Biochemist: What is the target, and where does the binder sit?

Structural biologist: It is an IS110-like transposase N-terminal domain-containing protein from Actinomycetes, possibly just one domain of it. A nanobody is modelled against a patch of helices, strands and loops. Every structure and effect here comes from structure prediction, with no binding measured.

Biochemist: Here are the sequences, numbered consecutively rather than by an antibody scheme.

Target: MAVPELWAGTDAGKAEHHCVVIDTEGKRKLSRRVANDEAALLQLIADVLALSGGEPVTWAIDLNAGGAALMIALLTDRFRMRFVEGLGSWVWCRQDLGCVC

Starting nanobody, our first template: QVQLQESGGGLVQAGGSLRLSCAASGYTYSIGGMGWYRQAPGKEREFVAAISSGGDTTYADSVKGRFTISRDNAKNTVYLQMNSLKPEDTAVYYCAASDPYYYGRYYWGQGTQVTVSS

Modelled complex:
Amino acid sequence: MAVPELWAGTDAGKAEHHCVVIDTEGKRKLSRRVANDEAALLQLIADVLALSGGEPVTWAIDLNAGGAALMIALLTDRFRMRFVEGLGSWVWCRQDLGCVC
Amino acid sequence: QVQLQESGGGLVQAGGSLRLSCAASGYTYSIGGMGWYRQAPGKEREFVAAISSGGDTTYADSVKGRFTISRDNAKNTVYLQMNSLKPEDTAVYYCAASDPYYYGRYYWGQGTQVTVSS
């Protein structure tokens, strides 16, 4: 059995982001501050996907402080995440699990 | 080109222990998250455990409390300590590494056989 679905909440900022990953039981699996640059963000995303054991990851990104454009671009361009508008300052990205949405 | 080499498999009696190792080489950048998967004959490959570059871990429910994943970043090596082994743990164990540049791409080792006799 694969691990439960992981949720990655990100407090995006201009210089850096703070990412917290929880499982479906609410247990924290990762908490990391990462620089807002391509190599650091790719490493973070790859780490989270490794922890998911191949199961989908739901990303929620807080846009309030700005700076999220690079992370959103990496998730959508390199990782085929579908962009879903959230409520307030939050945006949701989720792996496209099928050919029909 | 990233290469992964597993070692430490073998034959062990139920209730015994084994320690698997996976050494990674050929990286031109920092290794991302690594993990272990297993495949028994006639079954799909299944997740066992994963560890992030920062040491965060996840485990499949079937091994939680019995298996422990760890890593030595200086050696680019991950370990799987397998305790309280059961016959249903019998499988080929594969090391995997997450590719930080392509979603869904994993690098895989060749596998090491673990056989648990009753």

We begin with the substitutions S30I, I31L and S98W. In CDR1, S30 and I31 graze target Q43; in CDR3, S98 lies against target A46 and hydrogen-bonds to its backbone.

Structural biologist: Predicted binding is about the same, so the template stays. W98 gives up the hydrogen bond but lies against target A46 and L49, while binder Y101 leaves target L42. Gains and losses may cancel.

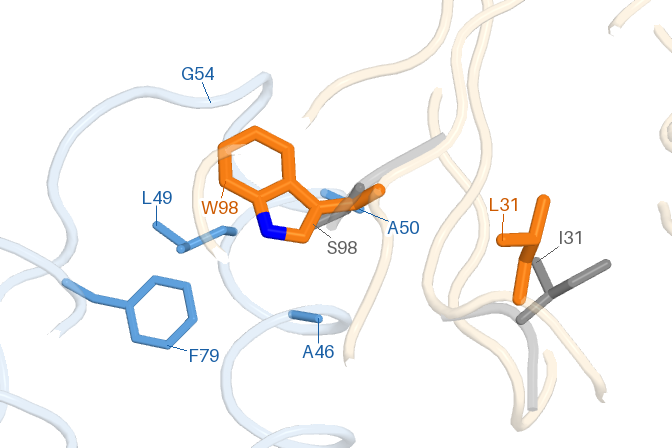
S98W and I31L with target A46, L49 and A50; in close-ups, old side chains are gray, new ones orange and target residues blue. These views use one predicted model apiece and draw its polar contacts as dashes; the text counts only contacts that most of the models share.

Biochemist: What about S52E? This CDR2 serine rests against target D47 and L51.

Structural biologist: Predicted binding is much weaker, and the model cannot place the variant reliably. Glutamate probably brings too much bulk, plus a negative charge beside that aspartate.

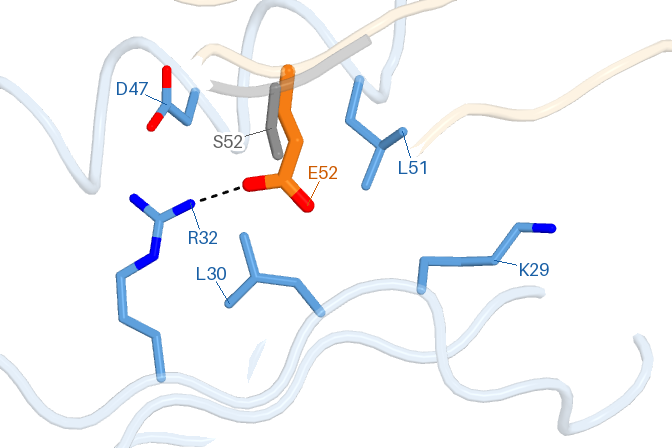
S52E with target R32, D47 and L51.

Biochemist: Next door is S53Y. The serine hydrogen-bonds to target D47 through both backbone and side chain.

Structural biologist: This gives far weaker predicted binding and no trustworthy pose. Tyrosine keeps a hydroxyl, but likely holds it too far out to replace the serine's.

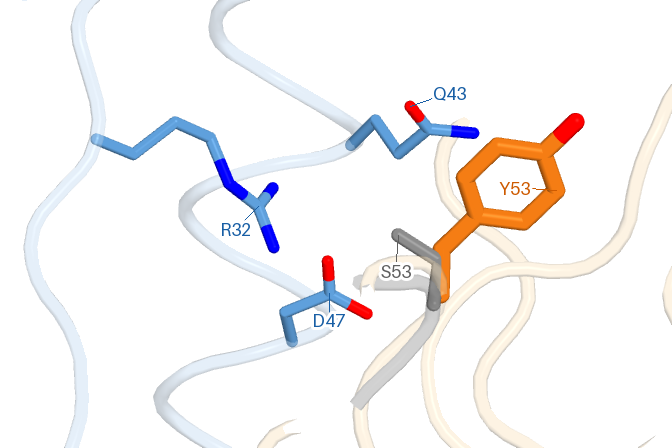
S53Y with target R32, Q43 and D47.

Biochemist: And S53T with T58V and P100V? Besides S53's bonds to target D47, CDR2's T58 touches target K29 and L51 and bonds to the latter's backbone. CDR3's P100 touches target L42 and A46.

Structural biologist: Predicted binding is weaker, so none is kept. T53 retains its bonds and adds one to target Q43. However, V58 has no hydroxyl for the backbone bond, V100 loses target A46, and binder D56 leaves target K29. Any of these losses could matter.

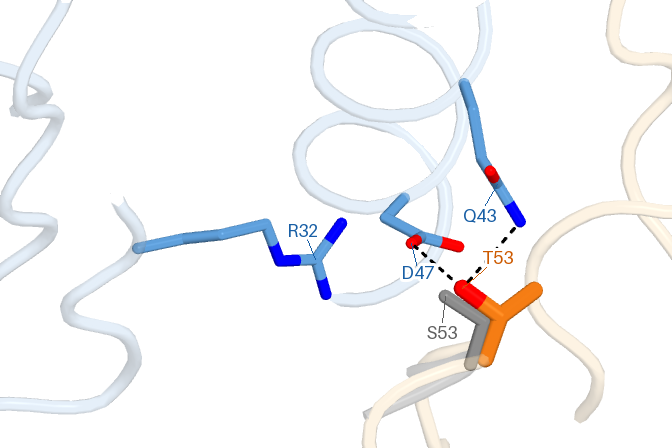
S53T with target R32, Q43 and D47.

Biochemist: Now G32T, Y59E and Y103V. CDR1's G32 skims target Q43 and D47, and CDR2's Y59 has no steady partner. CDR3's Y103 lies on target R78 and F79, with a backbone-to-backbone bond to that arginine.

Structural biologist: Predicted binding is essentially unchanged, as is the template. T32 meets target Q43, E59 stays free, and V103 touches target A46, R78 and F79 without the bond. Binder T57 gains a hydrogen bond to target K29, while binder S98 and Y106 lose theirs, perhaps an even trade.

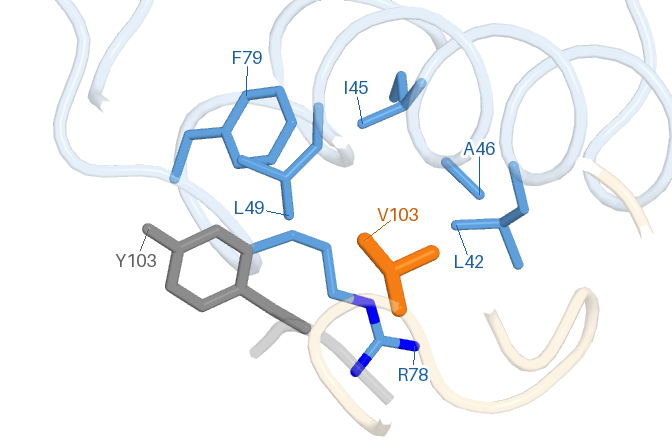
Y103V with target A46, R78 and F79, the old binder overlaid on the new pose.

Biochemist: Take G33R, T58V and P100D. CDR1's G33 bonds through its backbone to target D47; T58 touches target K29 and L51, and P100 target L42 and A46.

Structural biologist: Much weaker predicted binding results, with no dependable pose. Arginine may crowd the close backbone approach, and aspartate suits a nonpolar patch poorly, but their effects cannot be separated.

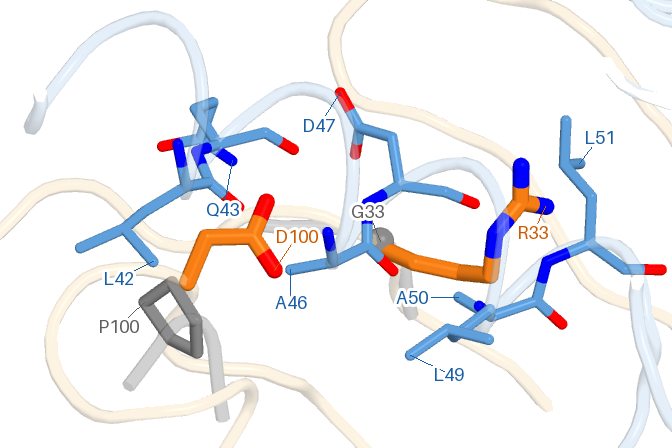
P100D and G33R overlaid on the earlier pose, with target L42, A46 and D47.

Biochemist: What does G32P do alone? The glycine only brushes target Q43 and D47.

Structural biologist: Predicted binding is stronger, and this becomes the template. P32 settles against target A46, though binder D56 loses target L51. Proline adds nonpolar contact and may stiffen CDR1 beside G33's hydrogen bond.

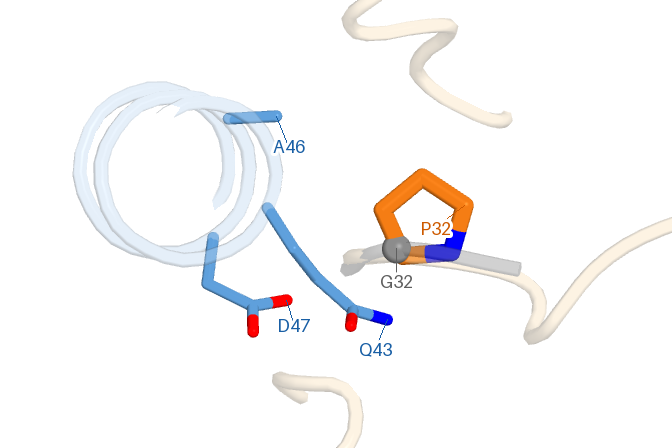
G32P with target Q43, A46 and D47.

Biochemist: On that template, consider S52V, P100W and Y106W. S52 contacts target D47 and L51, P100 now just skims target L42, Q43 and A46, and CDR3's Y106 rests on target R94.

Structural biologist: Predicted binding becomes far weaker, and the placement is uncertain. All three add bulk, so crowding is plausible, though I cannot say where.

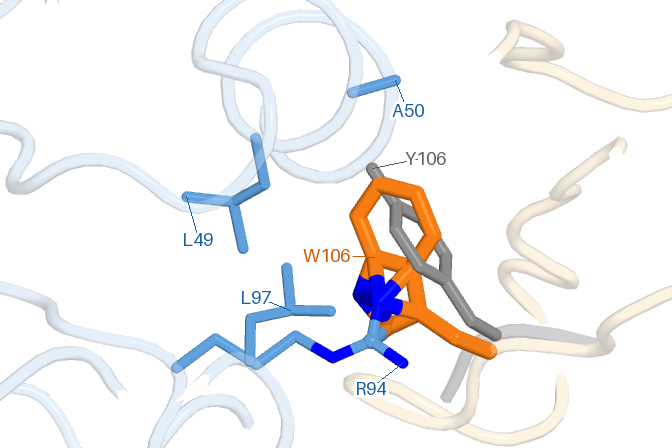
Y106W with target L49, A50 and R94.

Biochemist: How about T58F, S98T and Y106W? T58 touches target L51 and bonds to its backbone, S98 grazes target A46 and A50, and Y106 lies on target R94.

Structural biologist: The model finds no convincing pose, and predicted binding is much weaker. Phenylalanine cannot make threonine's hydrogen bond, but the other substitutions may contribute.

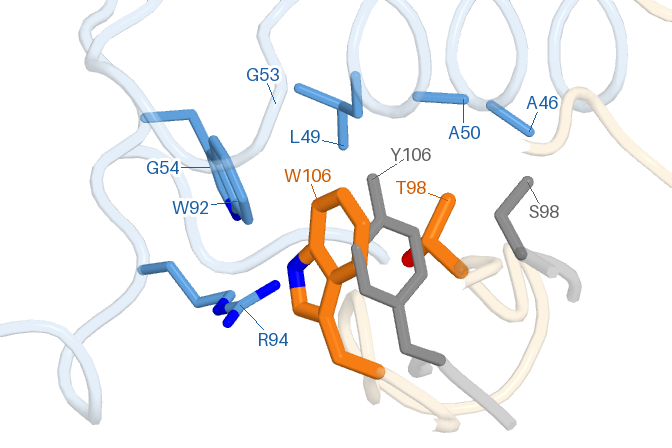
Y106W and S98T with target A46, A50 and R94.

Biochemist: Then G33F by itself, at the glycine whose backbone bonds to target D47?

Structural biologist: Predicted binding is far weaker, with no reliable arrangement. As with the arginine, I infer that a large side chain keeps this backbone from reaching the target helix.

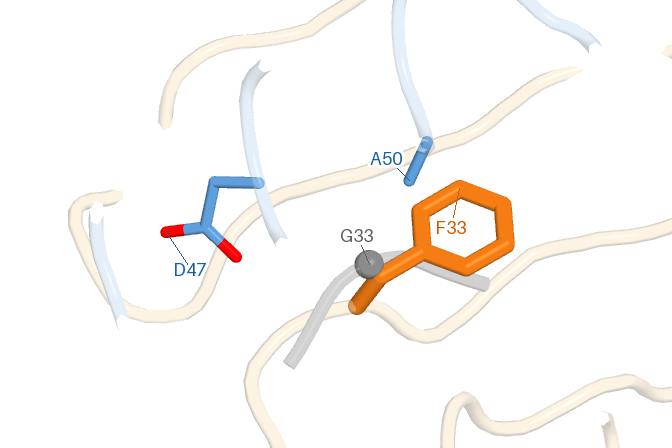
G33F with target D47 and A50.

Biochemist: And I51M? This CDR2 isoleucine makes only glancing contact with target L51.

Structural biologist: Predicted binding is weaker, so isoleucine stays. Methionine's contact is just as faint, and binder D56 regains target L51. The contacts don't explain the decline.

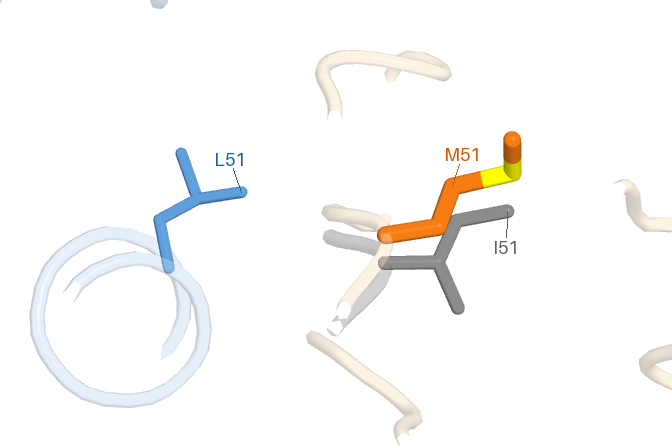
I51M with target L51.

Biochemist: Next come A50I, S52R and S98D. The binder's A50, in CDR2, touches target L51; S52 touches target D47 and L51, and S98 skims target A46 and A50.

Structural biologist: These give much weaker predicted binding and an unresolved pose. Arginine might seem to suit target D47, but the two enlarged CDR2 residues may lack room.

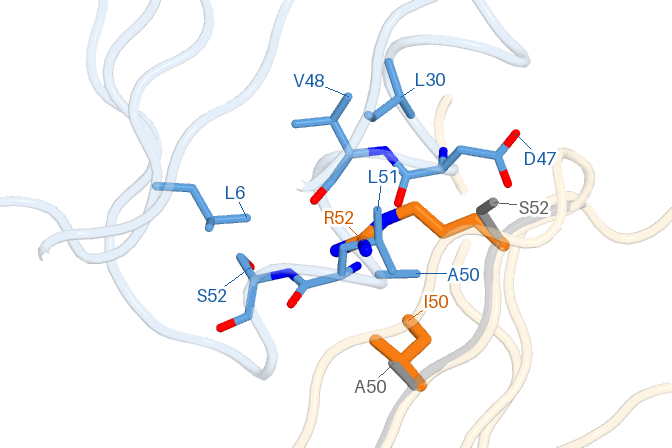
S52R and A50I overlaid on the earlier pose, with target L30, D47 and L51.

Biochemist: What of G33K, S52I and G104I? G33's backbone bonds to target D47, S52 sits against target D47 and L51, and the backbone of CDR3's G104 bonds to target R94.

Structural biologist: Predicted binding is far weaker, without a credible pose. Positions 33 and 52 have each fared badly when enlarged alone, so this says little about 104.

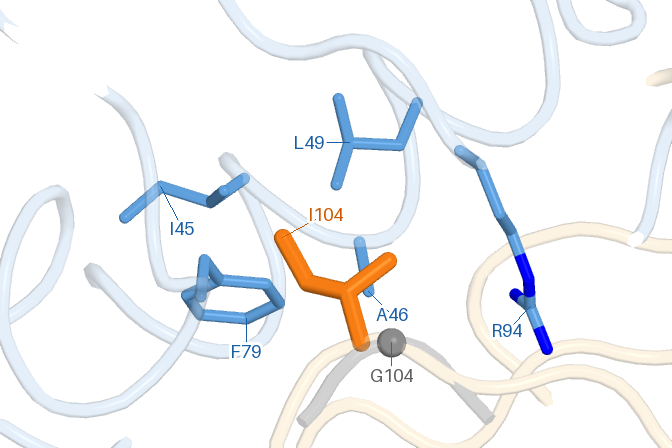
G104I overlaid on the earlier pose, with target L49, F79 and R94.

Biochemist: Suppose G33K comes with I51F and G104F. The glycines bond to target D47 and R94 respectively, and I51 brushes target L51.

Structural biologist: Again predicted binding is much weaker, and no pose is well supported. Lysine at 33 could suffice, despite its charge complementing target D47.

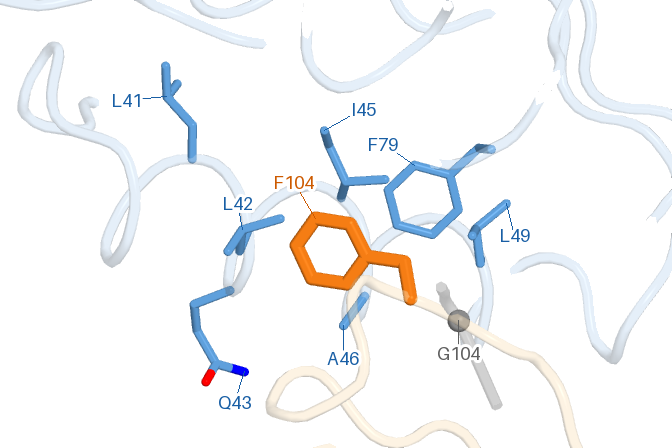
G104F with target I45, L49 and F79.

Biochemist: Now S52R, Y101H and Y103W. S52 meets target D47 and L51; in CDR3, Y101 rests on target L42 and Y103 on target R78.

Structural biologist: The variant has far weaker predicted binding and cannot be positioned with confidence. Bulk at 52 is a likely cause, which leaves the ring swaps hard to judge.

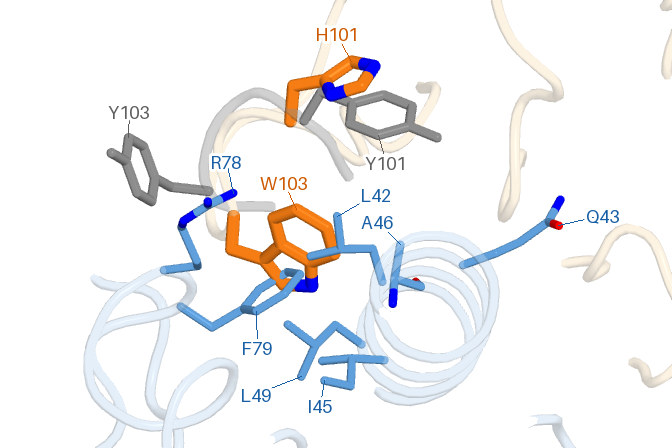
Y103W and Y101H overlaid on the earlier pose, with target L42, R78 and F79.

Biochemist: And S30G, A50E and P100V? S30 grazes target Q43, binder A50 contacts target L51, and P100 skims target L42, Q43 and A46.

Structural biologist: Predicted binding is much weaker, and the pose is in doubt. P100V appeared earlier with a smaller decline, so I suspect the bulkier, charged glutamate against leucine.

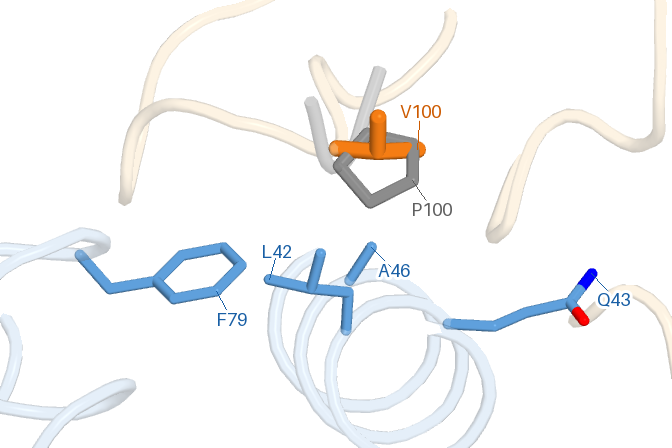
P100V overlaid on the earlier pose, with target L42, Q43 and A46.

Biochemist: Consider T58N, S98T and Y106T. T58 bonds to target L51's backbone, S98 brushes target A46 and A50, and Y106 lies on target R94.

Structural biologist: Here predicted binding is stronger, and all three enter the template. N58 keeps the backbone bond and adds one to target K29, while T98 sits against target A46. T106 has no steady partner, and binder S52 loses target L51. Asparagine's amide, both donor and acceptor, may help, but this step isolates no substitution.

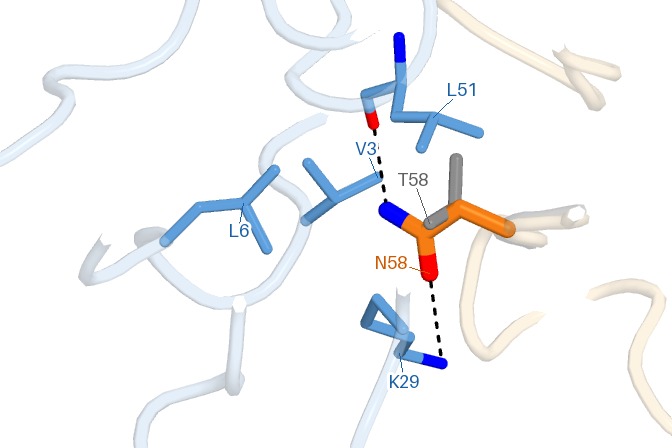
T58N with target K29 and L51.

Biochemist: From there, S52Y? The serine now hydrogen-bonds to target R32 and touches target D47.

Structural biologist: Far weaker predicted binding follows, with no settled pose. Every replacement tried here is larger than serine, which suggests that space is limiting.

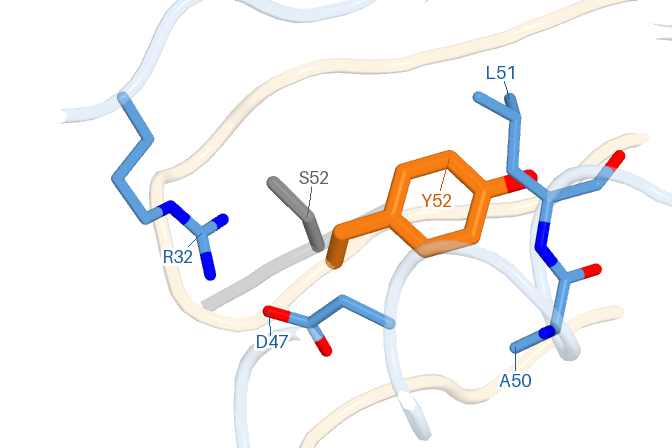
S52Y with target R32, D47 and L51.

Biochemist: What about A50M, Y101Q and Y103I? The old residues touch target L51, L42 and R78 respectively.

Structural biologist: Predicted binding is much weaker, and the nanobody has no clear placement. Methionine may overfill the alanine's space, or losing both aromatic rings may loosen CDR3.

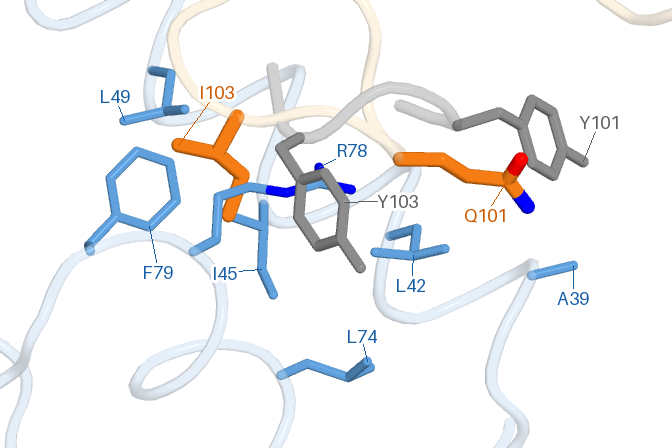
Y103I and Y101Q overlaid on the earlier pose, with target L42, R78 and F79.

Biochemist: Which design comes out best overall?

Structural biologist: The template carrying G32P, T58N, S98T and Y106T. Its predicted binding is much stronger than the starting nanobody's, though the modelled interface is only moderately confident.

Final nanobody: QVQLQESGGGLVQAGGSLRLSCAASGYTYSIPGMGWYRQAPGKEREFVAAISSGGDTNYADSVKGRFTISRDNAKNTVYLQMNSLKPEDTAVYYCAATDPYYYGRTYWGQGTQVTVSS

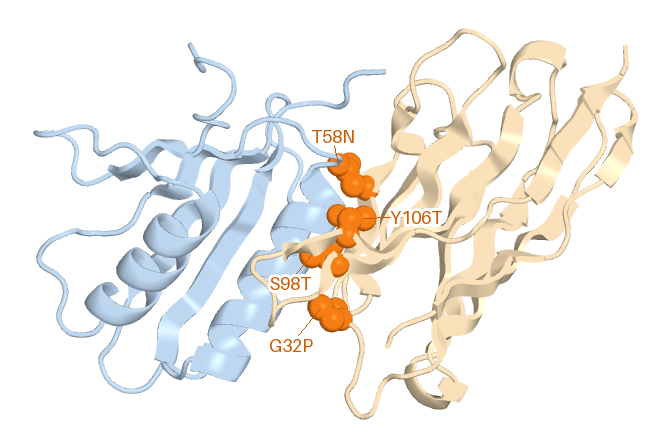
The final complex, target pale blue and binder pale orange, with side chains that differ from the start as orange spheres.

Biochemist: So what does this target want from a binder?

Structural biologist: The predictions favor small residues around target D47 and L51: binder G33 and S53 for hydrogen bonds, with binder S52 and A50 fitting close. Proline is favored at binder 32, against target A46, which binder T98 also touches. Position 58 seems to suit a modest polar side chain that bonds to target L51's backbone and K29.

Around that core, binder D56 forms a salt bridge with target R32, and framework Y37 and F47 cover target G53. Binder P100 and Y101 contact target L42, and Y103 contacts target R78, though none of these was tested alone.

Above all, the predictions argue against bulk at binder 33, 52 and 53, and against methionine at 51. Larger residues at binder 50 or 104 and loss of the hydrogen bond at 58 also look unfavorable, but that evidence comes only from combined substitutions.